Interface chemistry of an antibody Fv against a Spirosoma OmpA family protein

The chemical problem at this site on the Spirosoma OmpA family protein was its mixed surface. Acidic and basic side chains lay close together on the strands, beside loops rich in proline and other uncharged residues, so a binder had to cover nonpolar surface without stranding charges away from water. All structures and binding outcomes here were computed, and none was measured experimentally.

Target sequence: MLIAPKGEPTQLKSIRFAQSKPELLPESQAELDQLLAFMNGNPKAEIELAGHTDNQGNFEENVQLSRLRVEAVKEYLVRNGIAASRVTAKGYGPSRPIASNNHEETRRLNRRVEFTVTKE

Starting Fv: VH: QVQLVQSGAEVKKPGSSVKVSCKASGGSFSGPSLTVSWVRQAPGQGLEWMGGITPTSGFANYAQKFQGRVTITADESTSTAYMELSSLRSEDTAVYYCARDLPAFGMDVWGQGTTVTVSS VL: DIQMTQSPSSVSTSVGDRVTITCRASQDISKNLAWYQQKPGKAPKLLIYDASRLQSGVPSRFSGSGSGTDFTLTISTLQPEDFATYYCQQDYRLPFTFGGGTKVDIK

Here is the predicted structure of the unmutated complex.
């Protein structure tokens, strides 16, 4: 169901985490399974999972939180049979904002998870 | 395949403004974390990142050095980004590059550069 | 801002030589480091991203290594088309910053 052109980030809009924690929430399950289906349907594909935060709080802690969050997604894929070498997890923290951090309505857009096909 | 084509060279007087365009050919600026970065290079010197924009959201970031003098905009429908630098000084004489900037791949496609000369 | 220090600033060398260029970040940037090649009058060209990943179409004689603060670009067997200036760049934290460049010249 997911369609992902090589090189272009695709947002995982339904992946959710506990507040300020790397723990995946149950509502993430359907999209995690769609990502798994994508990986199984494209056996040569390699991806980068990218974690992003808003700019609230400590920069280094946000980099770490975003990394741990996408590592949890990678761990789900690996437990379900995807070779670890096919998935890179990288935390960007607040370094790649897509919206203003000055107002909550736009700041929330920076809190996101994406994947990018890096090899096909 | 994808090319970035910039507007032509400009000669400007101190205190004026310059606006450089950057148009994608053979592709588009449609990815949600795809940014267009602007990098300048003074004669005989190195590269300096000025700022970037996410064309899908219109959100721009600026290096502090240029904050208040530079405005970066984009028109996703025409796949064109713009950089405007105001209050020009002789030290703003440089080649100005745009680049497609992807989290997974960095600045993988560059425009040909636009020479801006500021002379009294 | 994260300062990127390249060395050497220039090197005179011959076709067939091994060339090593170093880049040091003023703070830990993990593997968030790219290398670019620039020839006179041309835009930079991406060679290496994420410290060690080779960009598509770049010859395998180019390699990158390092993590944290110290990074290296290596050209294993220099070719005539490799005479250029090389820049490192961090993409760990805004503003993104470049090293001062290393000019690789014919001896």
């Amino acid at each position: 169901m997911l369609i992902a052109p090589k090189g272009e980030p695709t947002q995982l809009k339904s992946i959710r985490f506990a507040q300020s924690k790397p723990e995946l929430l149950p509502e993430s399950q359907a999209e995690l399974d769609q990502l798994l289906a994508f990986m199984n349907g494209n056996p040569k594909a390699e991806i980068e999972l990218a974690g992003h935060t808003d700019n609230q709080g400590n920069f280094e802690e946000n980099v770490q939180l975003s990394r741990l969050r996408v590592e949890a997604v990678k761990e789900y894929l690996v437990r379900n049979g995807i070779a670890a070498s096919r998935v890179t997890a990288k935390g960007y923290g607040p370094s790649r904002p897509i919206a203003s951090n000055n107002h909550e309505e736009t700041r929330r857009l920076n809190r996101r998870v994406e994947f990018t096909v890096t090899k096909e | 395949q994808v090319q970035l084509v910039q507007s032509g060279a400009e000669v400007k007087k101190p205190g004026s403004s310059v606006k450089v365009s950057c148009k994608a050919s053979g592709g588009s600026f449609s990815g949600p974390s795809l940014t267009v970065s602007w990098v300048r290079q003074a004669p005989g010197q190195g590269l300096e990142w000025m700022g970037g924009i996410t064309p899908t959201s219109g959100f721009a970031n600026y290096a502090q050095k240029f904050q208040g003098r530079v405005t970066i905009t984009a028109d996703e429908s025409t796949s064109t980004a713009y950089m405007e630098l105001s209050s020009l000084r002789s030290e703003d004489t440089a080649v100005y590059y745009c680049a497609r900037d992807l989290p997974a791949f960095g600045m993988d496609v560059w425009g040909q550069g636009t020479t801006v000369t500021v002379s009294s | 801002d994260i300062q990127m220090t390249q060395s050497p600033s220039s090197v005179s060398t011959s076709v067939g030589d091994r060339v090593t260029i170093t880049c040091r970040a003023s703070q830990d940037i993990s593997k968030n480091l790219a290398w670019y090649q620039q020839k006179p009058g041309k835009a930079p060209k991406l060679l290496i991203y994420d410290a060690s990943r080779l960009q598509s179409g770049v010859p395998s004689r180019f390699s990158g290594s390092g993590s944290g603060t110290d990074f290296t670009l290596t050209i294993s067997t220099l070719q005539p088309e490799d005479f250029a200036t090389y820049y490192c760049q961090q993409d760990y934290r805004l503003p993104f910053t470049f090293g001062g460049g290393t000019k690789v010249d014919i001896k």

H: and L: mark the binder's heavy and light chains, and unprefixed residues belong to the target. Numbering is sequential along each chain. The parent means the best design at that point.

1. Benchmarked against the parent, H:D101→E/H:F105→N ranked far lower for predicted binding. In CDR-H3, the aspartate had formed a salt bridge with R96, and the phenylalanine had rested against G7 and T118. The mutant could not be placed reliably, so its contacts were unknown, and neither replacement could be blamed alone.

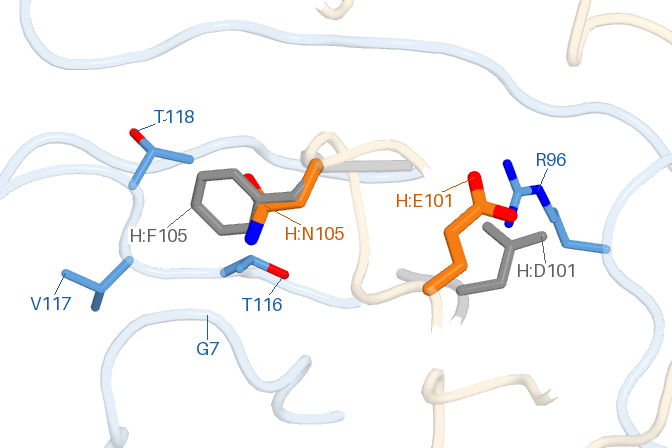
H:D101→E/H:F105→N is overlaid on the parent's pose near G7, R96 and T116 to T118, with old side chains gray, new ones orange and target residues blue. In every panel, a dashed line is a polar contact in that particular model; some don't hold up in repeat predictions, and the text doesn't count them.

2. All told, H:F105→G was predicted to bind far more weakly. Removing the ring was enough to leave the binding geometry uncertain, which suggested that its packing against G7 and T118 helped anchor the loop.

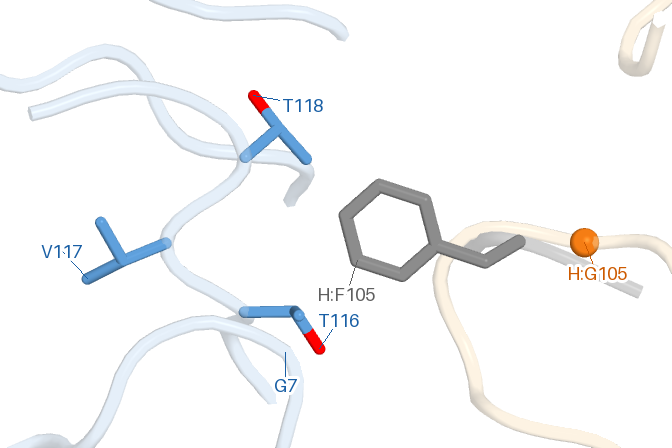
H:F105→G is overlaid on the parent's pose beside G7, T116, V117 and T118.

3. Following H:A104→G/H:F105→V, modelled binding was greatly reduced. The alanine had sat against T116, and again no dependable pose emerged. Valine is hydrophobic but may have lacked the ring's reach, although the neighbouring glycine could also have been responsible.

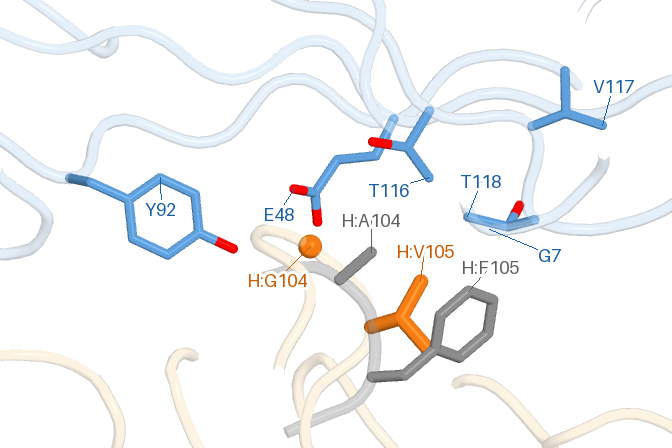
H:A104→G/H:F105→V is shown with G7, E48, Y92 and T116 to T118.

4. H:L102→T ranked above the parent for predicted binding and was carried forward. This CDR-H3 leucine had only grazed G7, P9 and R96, whereas threonine settled against P9. Elsewhere, L:Y92 gained a backbone hydrogen bond to S95, and L:N32 lost its bond to K90. The shorter, beta-branched side chain probably fitted the proline better.

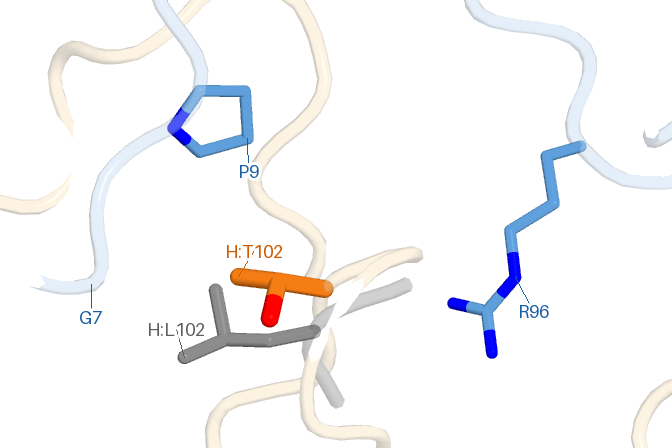
H:L102→T is shown with G7, P9 and R96.

5. Overall, H:F59→V was expected to bind more weakly. The CDR-H2 ring had spanned P97, I98, A99 and S100, while valine reached only A99. This target loop apparently needed a broad side chain to cover it.

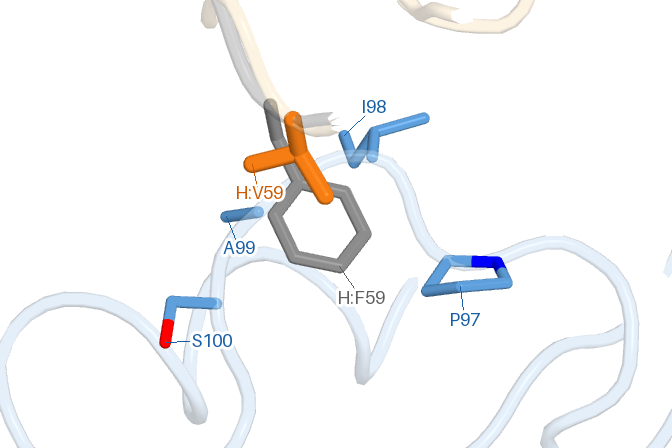
H:F59→V is shown beside P97, I98, A99 and S100.

6. After H:D108→Y, computed binding was enhanced, and this mutant became the parent. The CDR-H3 aspartate had made no persistent target contact, and tyrosine merely brushed G7, so the contacts did not explain the gain.

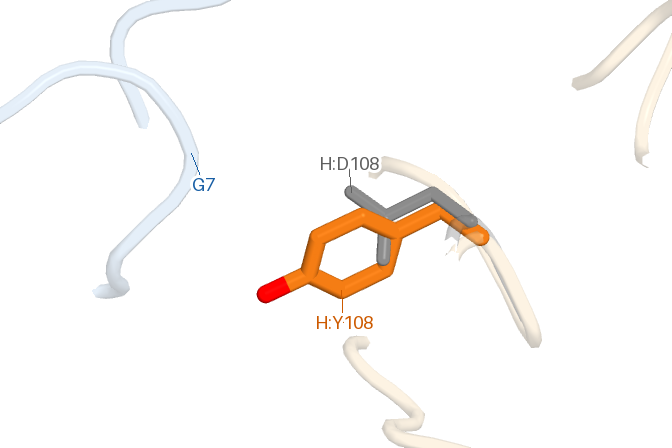
H:D108→Y is shown with G7.

7. Against the parent, H:A104→Y ranked far lower for predicted binding. Alanine had fitted against E48 and T116, while tyrosine met E48 and T118. The H:D101 salt bridge to R96, L:D50 packing against K90 and the L:R53 hydrogen bond to T88 all disappeared, despite new light-chain hydrogen bonds to K90 and R96. The bulky ring probably displaced its neighbours.

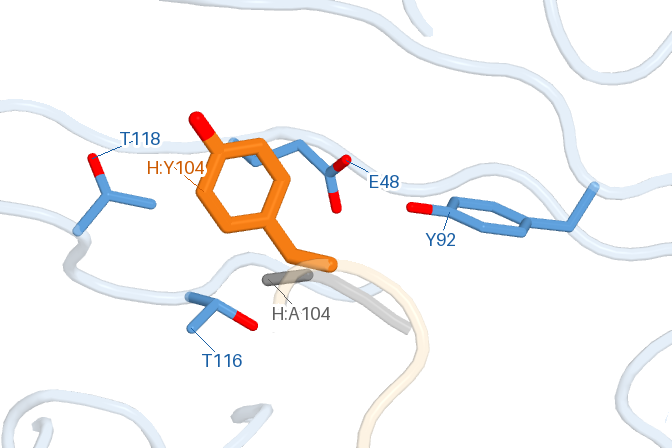
H:A104→Y is shown with E48, Y92, T116 and T118.

8. In sum, H:S28→N/H:A104→G was predicted to bind far more weakly. Neither residue at H:28, in CDR-H1, held a lasting target contact. Glycine traded alanine's packing for a backbone hydrogen bond to Y92, while H:P103 lost its own bond to Y92 and H:D101 lost its bridge to R96. New contacts from H:F105 and L:N32 did not compensate. The missing methyl group was the likelier cause, though it was not tested alone.

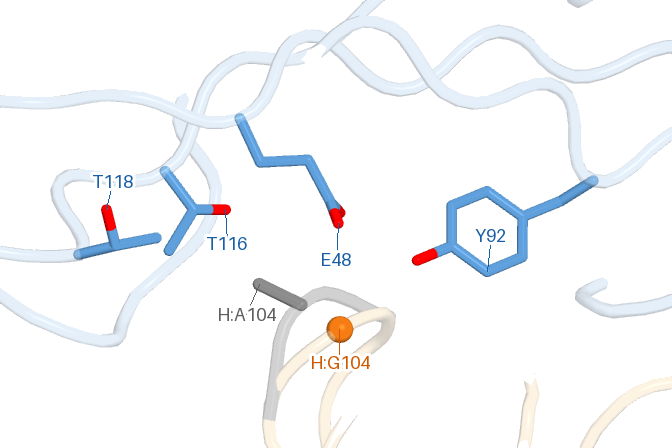
H:A104→G is shown with E48, Y92, T116 and T118.

9. Following H:G31→A/L:K31→D, modelled binding was enhanced, and both replacements were kept. In CDR-H1, alanine added packing against E8 where glycine had made no steady contact. In CDR-L1, a lysine that had skirted the like-charged K90 gave way to an aspartate that formed a salt bridge with it, and L:N32 regained its hydrogen bond to K90. Both changes made chemical sense, but their contributions could not be separated.

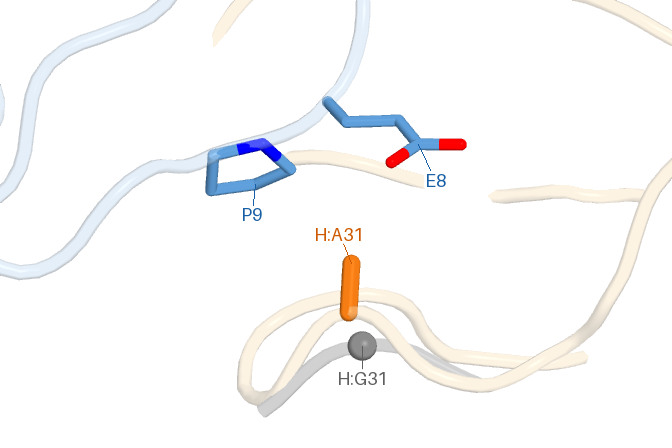
H:G31→A is shown with E8 and P9.

10. Compared with the new parent, H:G106→D ranked far lower for predicted binding. The CDR-H3 glycine had scarcely reached R96, and aspartate formed a salt bridge with it. However, H:D101 lost its own bridge, H:P103 its packing against R96, and L:D50 its packing against K90. The new ion pair seemed to come at the expense of a better arrangement.

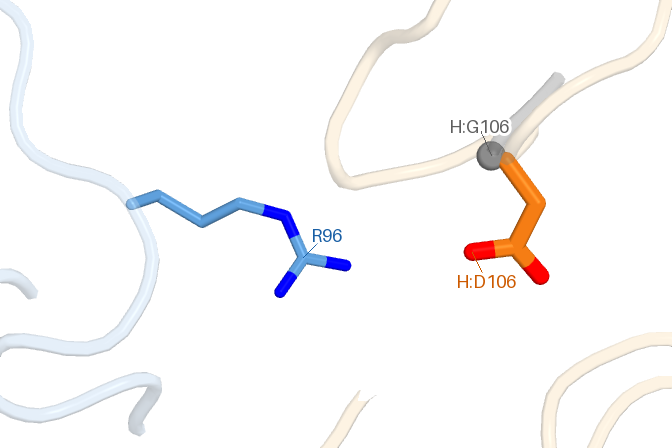
H:G106→D is shown with R96.

11. All told, H:G106→I was expected to bind more weakly. Isoleucine made no stable target contact, yet the same H:D101, H:P103 and L:D50 interactions vanished. As with aspartate, L:D91 gained a backbone hydrogen bond to R96. Similar disruption from an uncharged residue pointed to crowding or a changed loop conformation.

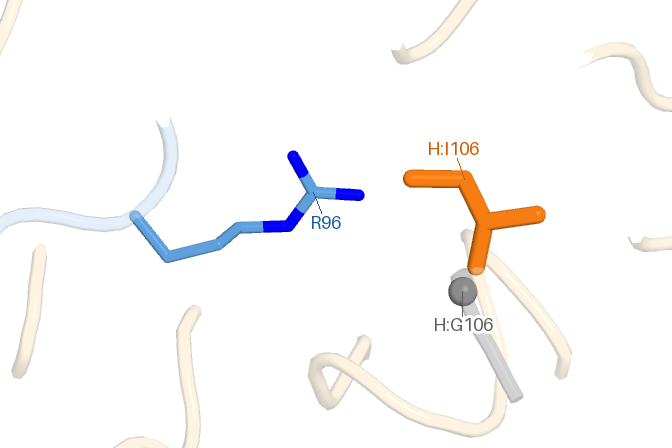
H:G106→I is shown with R96.

12. With H:S57→K/H:R100→K, computed binding was essentially unaltered, and the parent was retained. In CDR-H2, serine's hydrogen bond to the I98 backbone was exchanged for lysine packing against I98 and L109. In CDR-H3, lysine preserved arginine's salt bridge with E8, so either positive side chain appeared adequate.

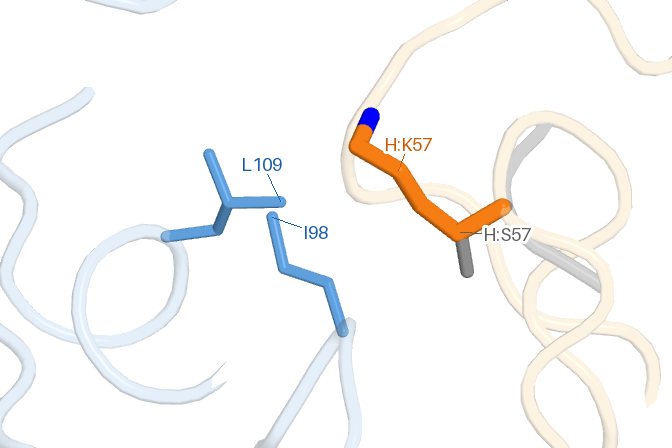
H:S57→K is shown with I98 and L109.

13. H:P32→R/L:Y49→K ranked about level with the parent for predicted binding and was not kept. The CDR-H1 proline had lain against Q11, whereas arginine only skimmed Q11, I98 and L109. The framework tyrosine had grazed T118, and its replacement put a positive charge near R96. H:F105 gained packing against T116 while L:R53 lost its bond to T88, so gains and losses may have cancelled.

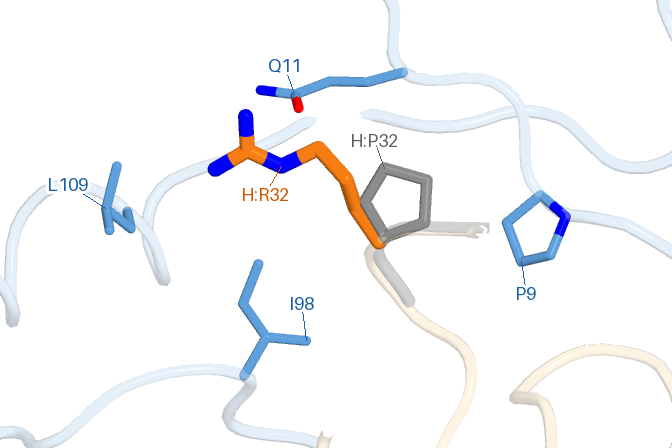
H:P32→R is shown with P9, Q11, I98 and L109.

14. On balance, L:D50→G was predicted to bind much as before, so the parent stayed. This CDR-L2 aspartate had packed against K90 and formed a salt bridge with it, but also sat near the negative E48. Glycine hardly reached K90, and the L:N32 hydrogen bond to that lysine was lost too. Relief of repulsion plausibly offset the lost attraction.

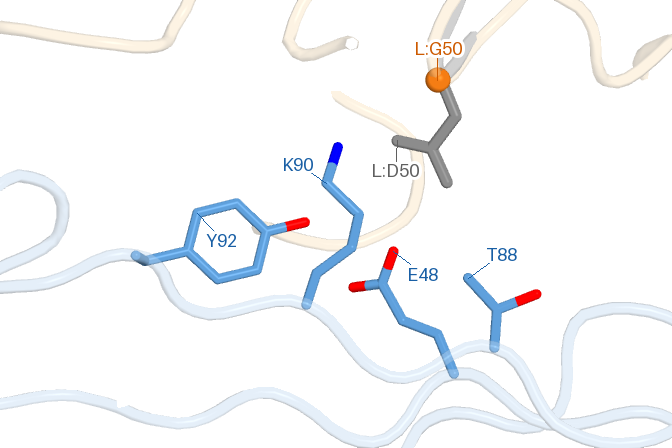
L:D50→G is shown with E48, T88, K90 and Y92.

15. Following H:T35→Y/L:D50→W, modelled binding was reduced. The CDR-H1 threonine had only brushed R96, while tyrosine lay against P97 and hydrogen-bonded to its backbone. Tryptophan covered E48, T88 and K90 but gave up the salt bridge. Since glycine had tolerated that loss, bulk over charged residues was one possible cause, although the contacts did not settle which replacement hurt.

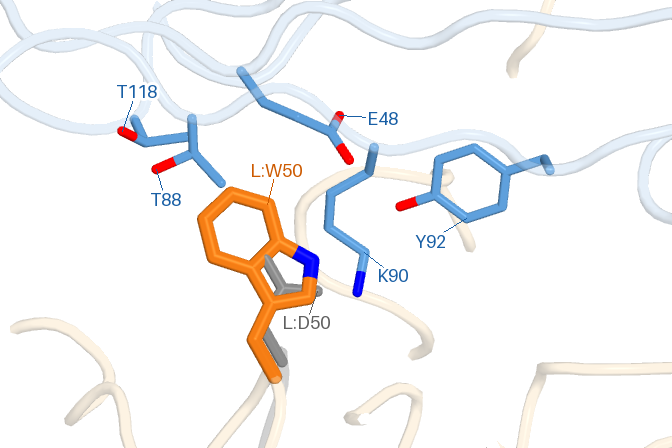
L:D50→W is shown with E48, T88, K90, Y92 and T118.

16. Set against the parent, H:G106→V/L:S56→G ranked lower for predicted binding. Valine, like glycine, made only marginal contact with R96, and the CDR-L2 replacement removed a faint contact with K6. L:D91 stopped packing against R96, although L:R93 gained a salt bridge with E60. Disturbance around R96 echoed the other H:106 mutants, making valine the likelier but unproven cause.

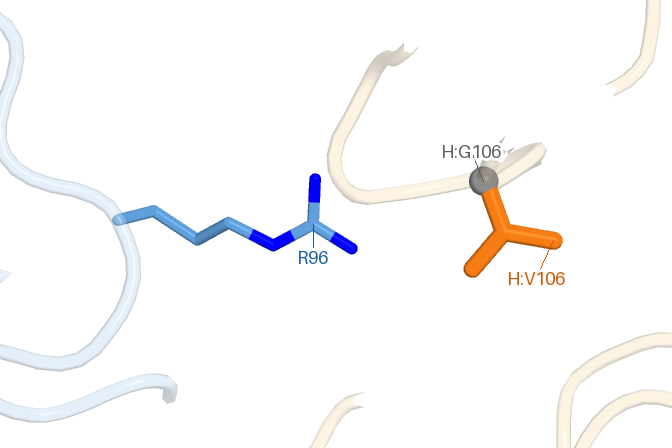
H:G106→V is shown with R96.

17. Overall, H:S57→M was expected to bind about as well as the parent and was not adopted. Methionine exchanged the hydrogen bond to the I98 backbone for packing against L109. As with lysine, nonpolar contact seemed a roughly even trade.

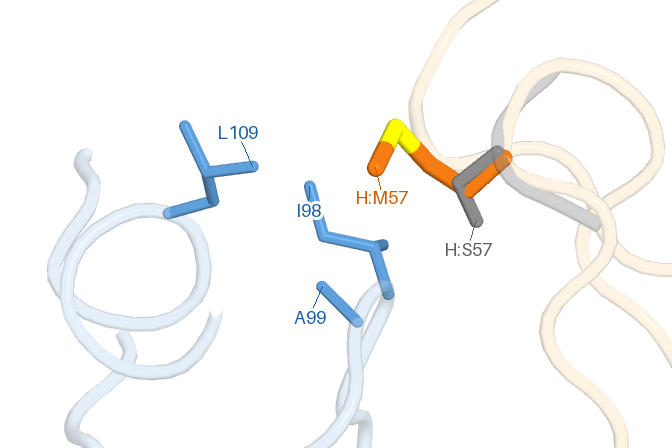
H:S57→M is shown with I98, A99 and L109.

The best design was mutant 9, which carried H:G31→A/H:L102→T/H:D108→Y/L:K31→D. It ranked far above the starting Fv for predicted binding, and its interface was modelled with confidence.

Final Fv: VH: QVQLVQSGAEVKKPGSSVKVSCKASGGSFSAPSLTVSWVRQAPGQGLEWMGGITPTSGFANYAQKFQGRVTITADESTSTAYMELSSLRSEDTAVYYCARDTPAFGMYVWGQGTTVTVSS VL: DIQMTQSPSSVSTSVGDRVTITCRASQDISDNLAWYQQKPGKAPKLLIYDASRLQSGVPSRFSGSGSGTDFTLTISTLQPEDFATYYCQQDYRLPFTFGGGTKVDIK

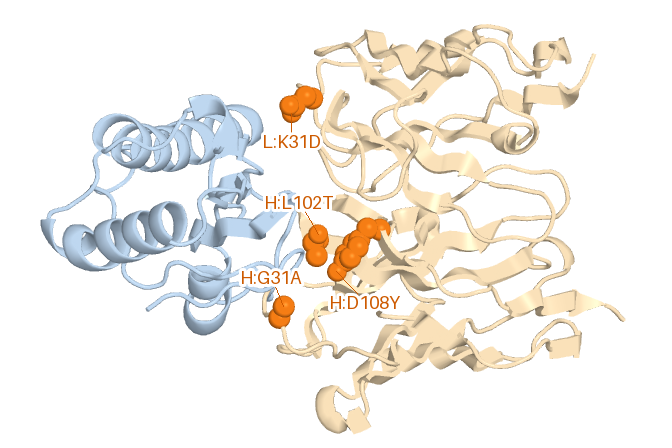
The whole final complex is shown with the target pale blue, the binder pale orange and the side chains that differ from the start as orange spheres.

For this target, the predictions favored a closely fitted CDR-H3, with phenylalanine at H:105 against G7 and T118, alanine at H:104 against E48 and T116, compact threonine at H:102 against P9, and glycine at H:106. They also favored a broad aromatic side chain at H:59 across P97 to S100 and, for unclear reasons, tyrosine at H:108.

The preferred charge pattern paired R96 with H:D101 and L:D91, K90 with an acid at L:31, and E8 with a base at H:100, with H:A31 packed alongside. H:S33 hydrogen-bonded to R112 and E114, and L:Y92 lay against the target's F59 and V63, but neither position was varied. H:57 accepted different chemistries, and L:50 could lose its side chain.

The predictions argued against shrinking either heavy-chain phenylalanine at the interface, enlarging or removing the methyl group at H:104, and adding a side chain at H:106. New contacts, even a salt bridge, did not improve modelled binding when they came with the loss of existing ones to R96.